Tuning a nanobody against a bacterial fucosyltransferase

The target is alpha-1,2-fucosyltransferase from Lactococcus lactis subsp. cremoris, possibly just one domain of it: MQAELQATFSPREGLLEQNKEFYRKIQESQSICITIRRGDYLSTENRQSFFQCDESYFIKGIEILKSKIGNPVFFFFCDDLEYAKQFAEDVMTEEDNFMVEKEGNPVWEKLRLMSACKHYIIANSTFSWWCQFLSANPQKIVVGPKNWYPKDSINKNNALVQSDWIQL

The starting binder is a nanobody (VHH): QVQLQESGGGLVQAGGSLRLSCKASGISLDDAAMTWYRQAPGKERELVALITDTGRANTVDSVKGRFTISRDNVQNTVYLEMNNLKPEDTAVYYCNAFDLYTEERYWGQGTQVTVSS

Here is the predicted structure of the unmutated complex.
Amino acid sequence: MQAELQATFSPREGLLEQNKEFYRKIQESQSICITIRRGDYLSTENRQSFFQCDESYFIKGIEILKSKIGNPVFFFFCDDLEYAKQFAEDVMTEEDNFMVEKEGNPVWEKLRLMSACKHYIIANSTFSWWCQFLSANPQKIVVGPKNWYPKDSINKNNALVQSDWIQL
Amino acid sequence: QVQLQESGGGLVQAGGSLRLSCKASGISLDDAAMTWYRQAPGKERELVALITDTGRANTVDSVKGRFTISRDNVQNTVYLEMNNLKPEDTAVYYCNAFDLYTEERYWGQGTQVTVSS
Repeated sequence: MQAELQATFSPREGLLEQNKEFYRKIQESQSICITIRRGDYLSTENRQSFFQCDESYFIKGIEILKSKIGNPVFFFFCDDLEYAKQFAEDVMTEEDNFMVEKEGNPVWEKLRLMSACKHYIIANSTFSWWCQFLSANPQKIVVGPKNWYPKDSINKNNALVQSDWIQL
Repeated sequence: QVQLQESGGGLVQAGGSLRLSCKASGISLDDAAMTWYRQAPGKERELVALITDTGRANTVDSVKGRFTISRDNVQNTVYLEMNNLKPEDTAVYYCNAFDLYTEERYWGQGTQVTVSS
């Protein structure tokens, strides 16, 4: 059962059917990937990381990119889709264009979809960092956390935060 | 049991070249995103290069144009081709596998690269 289902949704078979229009919209628009990591916020250590990319961080990033990018479309990715849907409803207006990823996307499909976006508001997670890193858009704008870790000494040696990012 | 075995490190003169290898067992490169990290004395481990299960790759700006990540799925091995090496490239280099199905992460033991001026 599981092996057969994995073969049906395998990355080696290309884009999943459920994402055909979602992917097309990513490619045809000024797509902005917004990555929210909820799993990391539930442990004690991850709660400290939550202060780096809280809701205020994402709201500020959205407003900044709306001012810099004409006709943006925001694409929400999250390990908790019910949270992502609620957050998007709370912060997006009727004048904003956004989409939330569908259920059932395995990690390899999320990698394909997220890394195809043109601009990024990332979480302080390795996976979201990879997705902006893999983007082919030479004019990408990335909003990222000013401090990747809660402790200042670790942040001083941190090569993850890039100088050309909008750092919040 | 997943294991990653780095090799190819050593002592080299500035301007020289090395090729690091990371042989994976217990995980297929078709199922993983593979990264090279490095850690210089007194510094945090930092990402150097990434290659995905489909072969998409990138390197960080500090090594762009000098380092190339590649893979050989028949040998189940990832490579880091390092050219025009500089003393600041001196570090222990680590291979990392991220299993795209289980979301587990695995580290190798590291291989030392020392670049003398």

The site is a largely helical, hydrophobic patch of the target that includes Val107, Trp108, Leu111, Trp129, Trp130, Phe133 and Leu134, with Arg12 nearby. The nanobody covers it with its three binding loops, CDR1 to CDR3, and part of its framework. Residues are numbered sequentially along each chain, not by an antibody scheme.

All structures and outcomes here are computed predictions, and none comes from an assay. Each design adds one mutation to the current lead, the best design so far, and is compared with it.

What happens with aspartate in place of Tyr101, in the binder's CDR3?

Prediction: a large gain, and this design becomes the current lead. Tyrosine rests against the target's Trp108, whereas aspartate forms a salt bridge with the target's Arg12. Pairing with that positive charge appears to be worth more here than the aromatic contact.

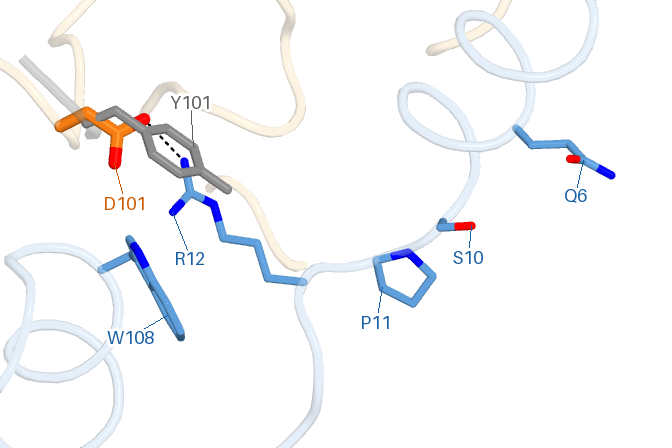
Aspartate in place of Tyr101 near the target's Arg12 and Trp108, with the old side chain gray, the new one orange and target residues blue. Here and below, any dashes link polar atoms that lie close in one sampled model; a bond that most other predictions lack is treated as absent in the text.

How does leucine in place of Thr59, in CDR2, fare?

Prediction: essentially no change, so the current lead stays. Both side chains only graze the target's Phe133, probably too lightly for extra hydrophobic bulk to matter. The binder's Asp31 picks up packing against the target's Arg12, to no evident benefit.

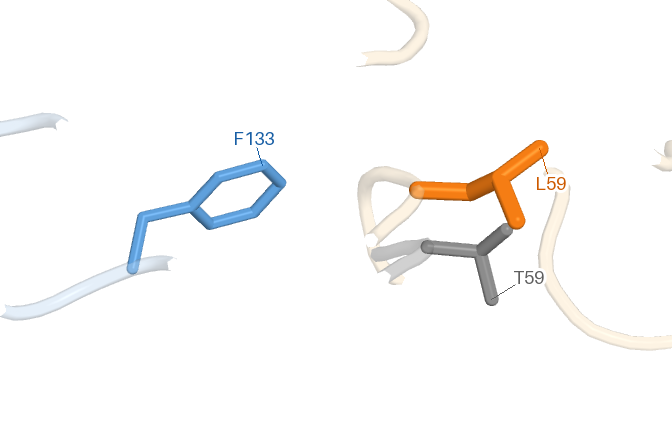
Leucine in place of Thr59, with the target's Phe133.

What about arginine in place of Asp53, also in CDR2?

Prediction: it ranks far worse. In the current lead, Asp53 makes a salt bridge with the target's Arg12. Reversing the charge plausibly turns attraction into repulsion, though the mutant has no reliable pose in which to check this.

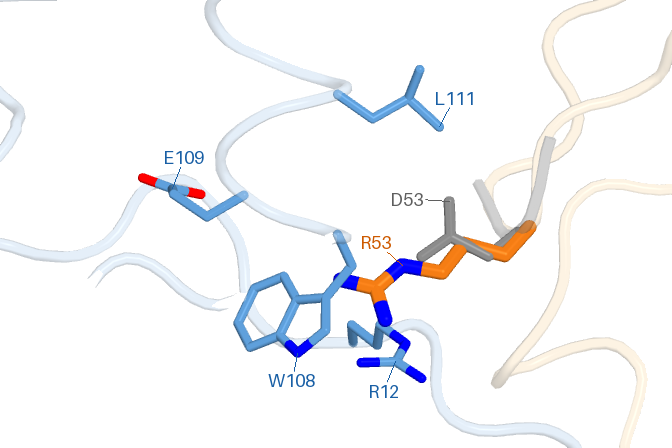
Arginine in place of Asp53, laid onto the earlier pose, with the target's Arg12, Trp108, Glu109 and Leu111.

Back in CDR3, what does leucine in place of Asp101 do?

Prediction: it binds worse in the calculation, so aspartate stays. Leucine gives up the salt bridge to the target's Arg12 and leans on Trp108, as tyrosine did. Both uncharged residues trail aspartate, which suggests that the charge is what helps.

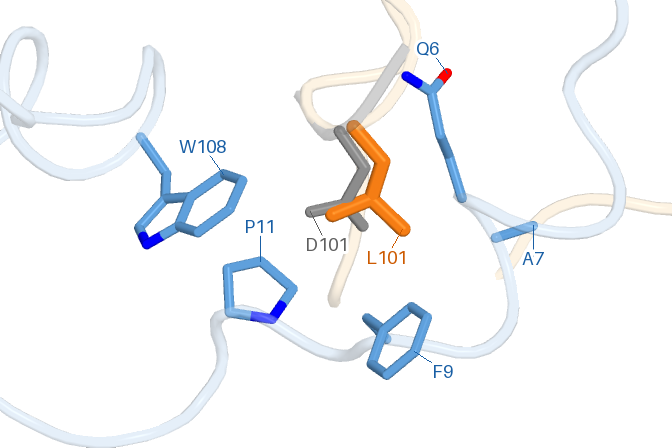
Leucine in place of Asp101, with the old binder laid onto the new pose, near the target's Phe9, Pro11 and Trp108.

What comes of glycine in place of Asn58, in CDR2?

Prediction: a large loss. Asparagine both lies against the target's Phe133 and hydrogen-bonds to its backbone. Glycine has no side chain for either job and may also loosen the loop. No convincing pose emerges.

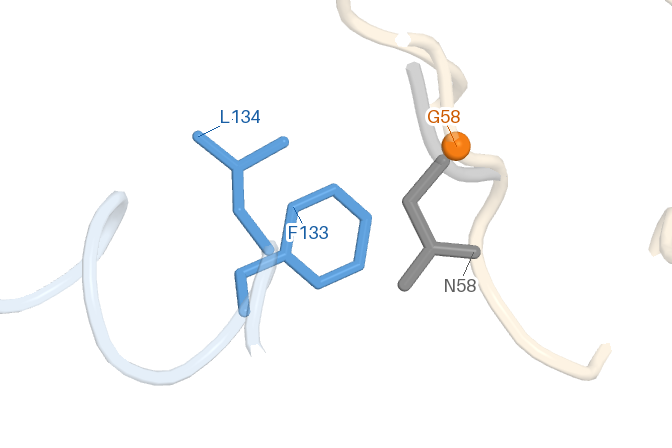
Glycine in place of Asn58, laid onto the earlier pose, with the target's Phe133 and Leu134.

How does the binder take asparagine in place of Arg105, in CDR3?

Prediction: the calculation strongly disfavors it. Arginine packs against the target's Thr126, which the shorter asparagine may not reach. That contact alone hardly explains so large a drop, and the mutant's placement is too uncertain to say more.

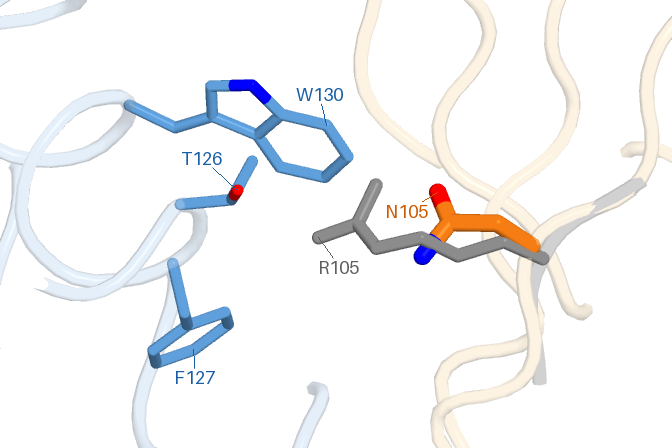
Asparagine in place of Arg105, laid onto the earlier pose, with the target's Thr126, Phe127 and Trp130.

What is the effect of leucine in place of Thr52, in CDR2?

Prediction: it ranks worse. Like threonine, leucine sits against the target's Leu111 and Leu134, but the binder's Leu100 loses its own contact with Leu111. The larger side chain may be crowding a shared surface.

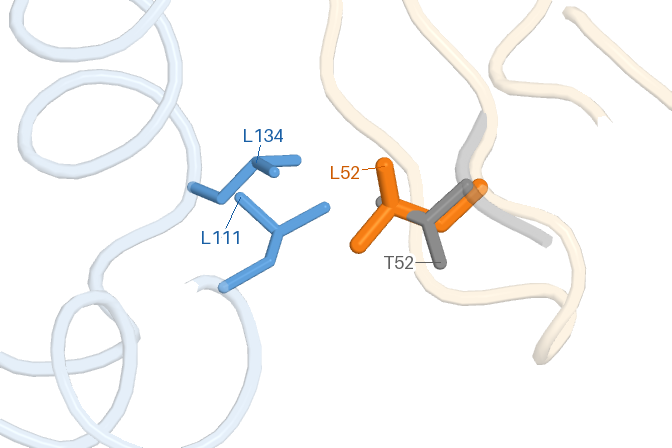
Leucine in place of Thr52, with the target's Leu111 and Leu134.

And tryptophan in place of Thr54, in the same loop?

Prediction: the calculation favors it, making it the current lead. Threonine has no consistent contact, while tryptophan reaches the target's Leu111 and Arg112. Its broad ring suits both a leucine and the long flank of an arginine. The pose shifts and the binder's Arg56 loses a hydrogen bond to the target's Ser115, but the new packing seems to outweigh that.

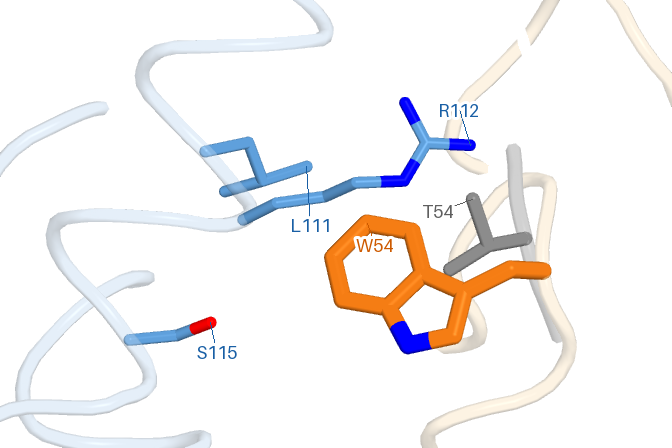
Tryptophan in place of Thr54, with the target's Leu111, Arg112 and Ser115.

Where does phenylalanine in place of Asn58 leave the design?

Prediction: ranked far worse. A ring could in principle pack against the target's Phe133, but it cannot make asparagine's hydrogen bond to that residue's backbone, and the model finds no dependable pose. With glycine also disfavored, a compact polar side chain looks important here.

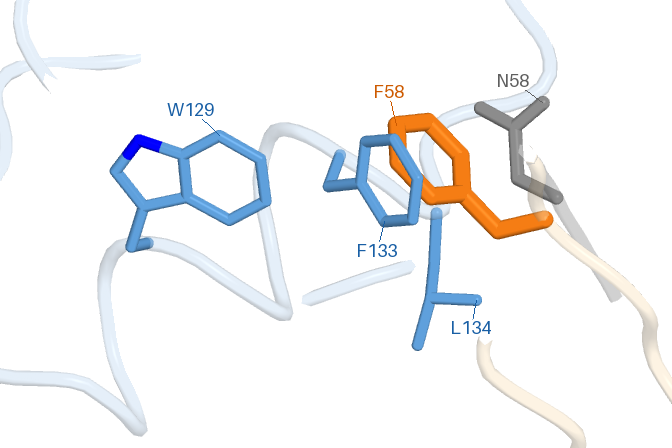
Phenylalanine in place of Asn58, laid onto the earlier pose, with the target's Trp129, Phe133 and Leu134.

What does glycine in place of Leu100, in CDR3, bring?

Prediction: it binds much worse in the model. Leucine nestles against the target's Trp108 and Leu111. Removing its side chain presumably leaves that hydrophobic surface uncovered, and the binder can no longer be placed with confidence.

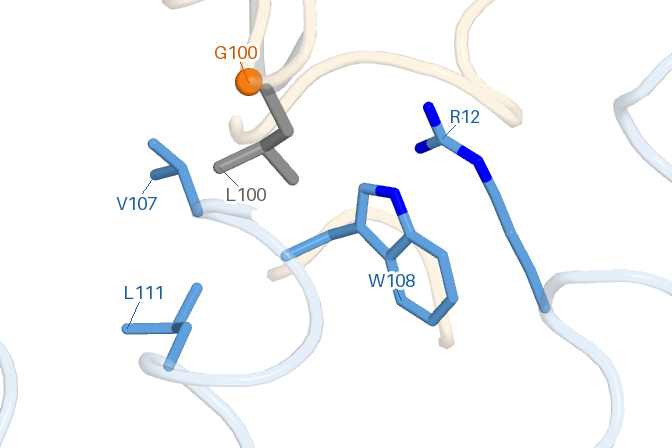
Glycine in place of Leu100, laid onto the earlier pose, with the target's Val107, Trp108 and Leu111.

How about methionine in place of Thr59?

Prediction: it ranks about level, and threonine is kept. Methionine merely brushes the target's Phe133, as threonine and leucine do. This position seems to lie at the fringe of the interface.

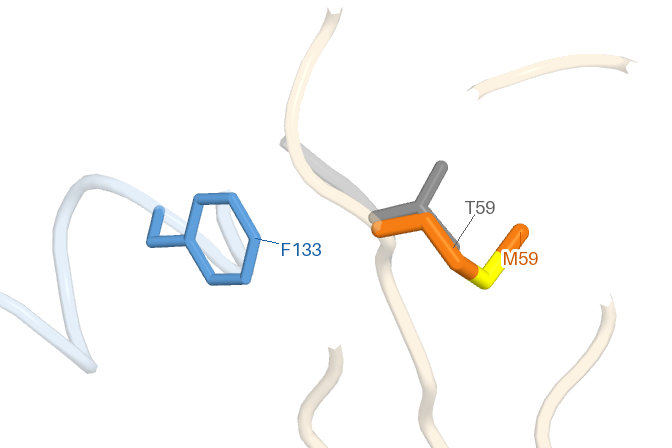
Methionine in place of Thr59, with the target's Phe133.

What follows from valine in place of Thr52?

Prediction: a large loss. Valine is nearly threonine's shape, with a methyl replacing the hydroxyl, and it still meets the target's Leu111 and Leu134. The pose moves, and the binder's Leu47 gains contact with the target's Trp129. These contacts do not account for the loss.

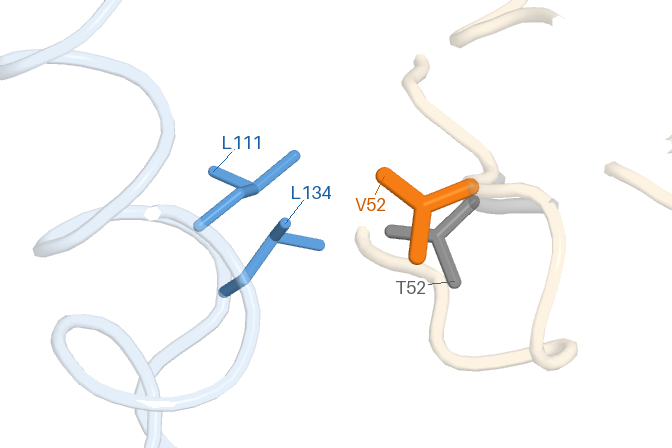
Valine in place of Thr52, with the target's Leu111 and Leu134.

And alanine in place of Thr52?

Prediction: it ranks better and becomes the current lead. Alanine hardly reaches the target's Leu111 and Leu134, but the binder's Arg56 gains a hydrogen bond to the backbone of the target's Ser135 and packs against Ala136. Two contacts go: the binder's Glu44 leaves the target's Asn157, and the binder's Asp53 loses its salt bridge to Arg12. Set beside leucine and valine, this suggests that a small residue lets the loop settle more favorably.

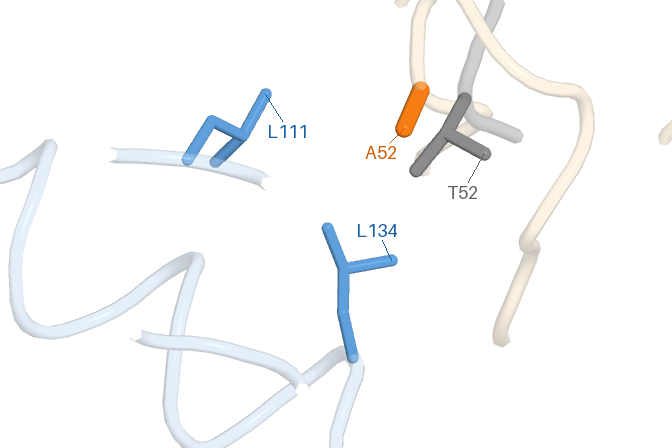
Alanine in place of Thr52, with the target's Leu111 and Leu134.

What does aspartate in place of Trp54 do?

Prediction: it is heavily disfavored. Tryptophan now covers the target's Pro11, Leu111 and Arg112, while aspartate finds no lasting partner, not even that arginine. The binder's Arg56 regains the target's Ser115 but loses its hold on Leu134 and Ser135. New backbone hydrogen bonds from the binder's Asp30 and Asp31 to the target's Arg12 apparently cannot make up for the lost packing.

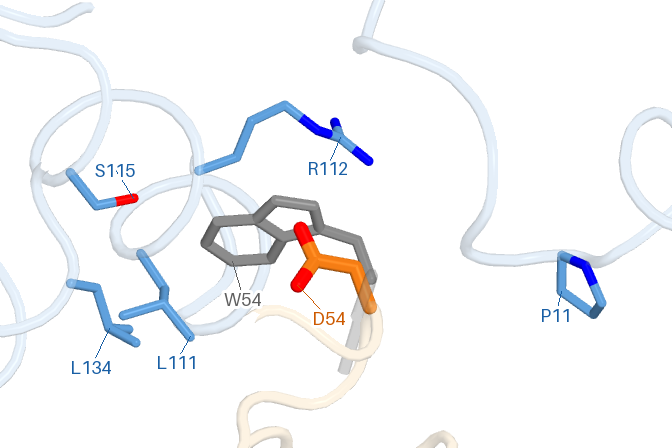
Aspartate in place of Trp54, with the target's Pro11, Leu111, Arg112, Ser115 and Leu134.

How does tyrosine in place of Phe98, in CDR3, compare?

Prediction: about even, so phenylalanine stays. Either ring lies against the target's Trp130, and the added hydroxyl seems to matter little. A new contact between the binder's Glu44 and the target's Asn155 brings no clear advantage.

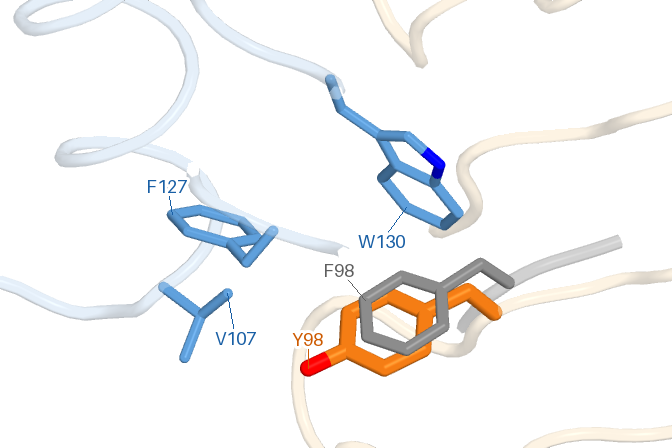
Tyrosine in place of Phe98, with the target's Val107, Phe127 and Trp130.

What happens with proline in place of Asp53?

Prediction: it ranks much worse. Asp53 by now only skims the target's Trp108 and Leu111, and proline skims Thr8 instead. Such faint contacts explain little. Proline's rigid backbone may distort CDR2, and, like arginine, it removes a negative charge.

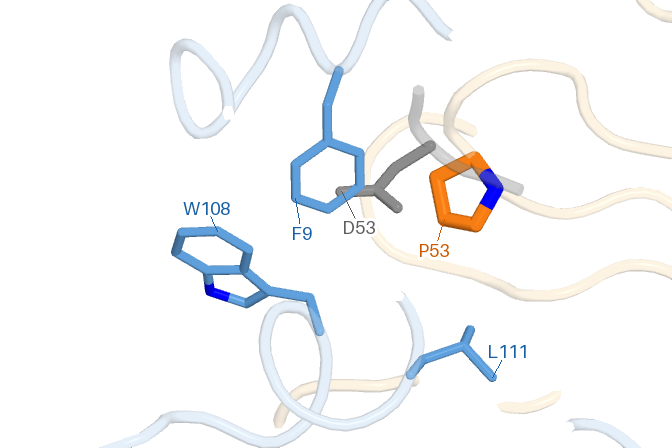
Proline in place of Asp53, with the target's Phe9, Trp108 and Leu111.

What about asparagine in place of Leu100?

Prediction: a large loss. Asparagine is close to leucine in size, but its polar amide is a poor match for the target's Trp108 and Leu111, and no trustworthy pose results. Together with glycine, it suggests that this position needs hydrophobic bulk.

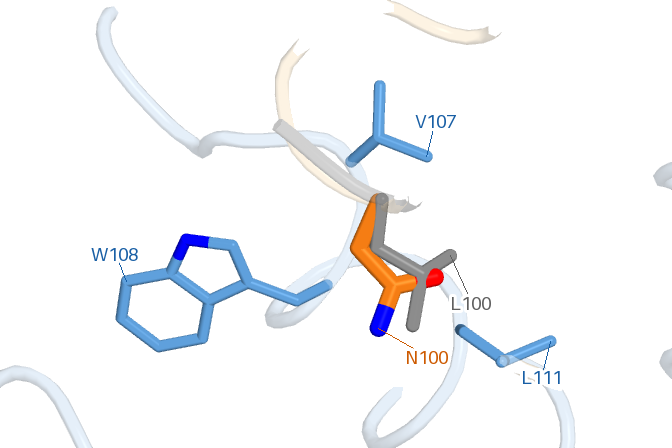
Asparagine in place of Leu100, laid onto the earlier pose, with the target's Val107, Trp108 and Leu111.

The best design overall carries alanine in place of Thr52, tryptophan in place of Thr54 and aspartate in place of Tyr101. It is predicted to bind far better than the starting nanobody, with a confidently modelled interface.

Its sequence is: QVQLQESGGGLVQAGGSLRLSCKASGISLDDAAMTWYRQAPGKERELVALIADWGRANTVDSVKGRFTISRDNVQNTVYLEMNNLKPEDTAVYYCNAFDLDTEERYWGQGTQVTVSS

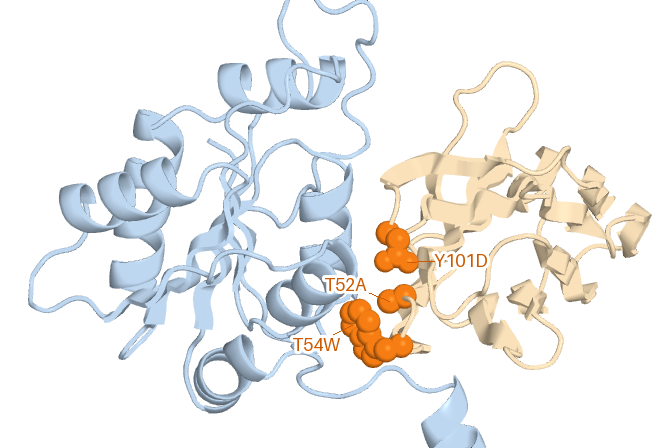
The whole final complex, with the target pale blue, the binder pale orange and side chains that differ from the start as orange spheres.

For this target, the predictions favor broad hydrophobic coverage. The binder's Leu100 covers the target's Trp108 and Leu111, and its Trp54 spans Pro11, Leu111 and Arg112. At binder position 98, either phenylalanine or tyrosine suits the target's Trp130. The binder's Ala33, Thr35, Leu47, Leu50 and Val60 fill out the patch from the target's Trp129 to Leu134, though their importance is untested.

The favored polar contacts run from the binder's Asn58 and Arg56 to the target's backbone between Phe133 and Ser135. Binder position 52 does best small, position 59 tolerates everything tried, and arginine beats asparagine at 105. Aspartate is preferred at 53 and 101, although neither salt bridge to the target's Arg12 is among the final design's listed contacts. The calculations argue against leucine or valine at 52, arginine or proline at 53, glycine or phenylalanine at 58, and trading the hydrophobic bulk at 54 or 100 for something small or polar.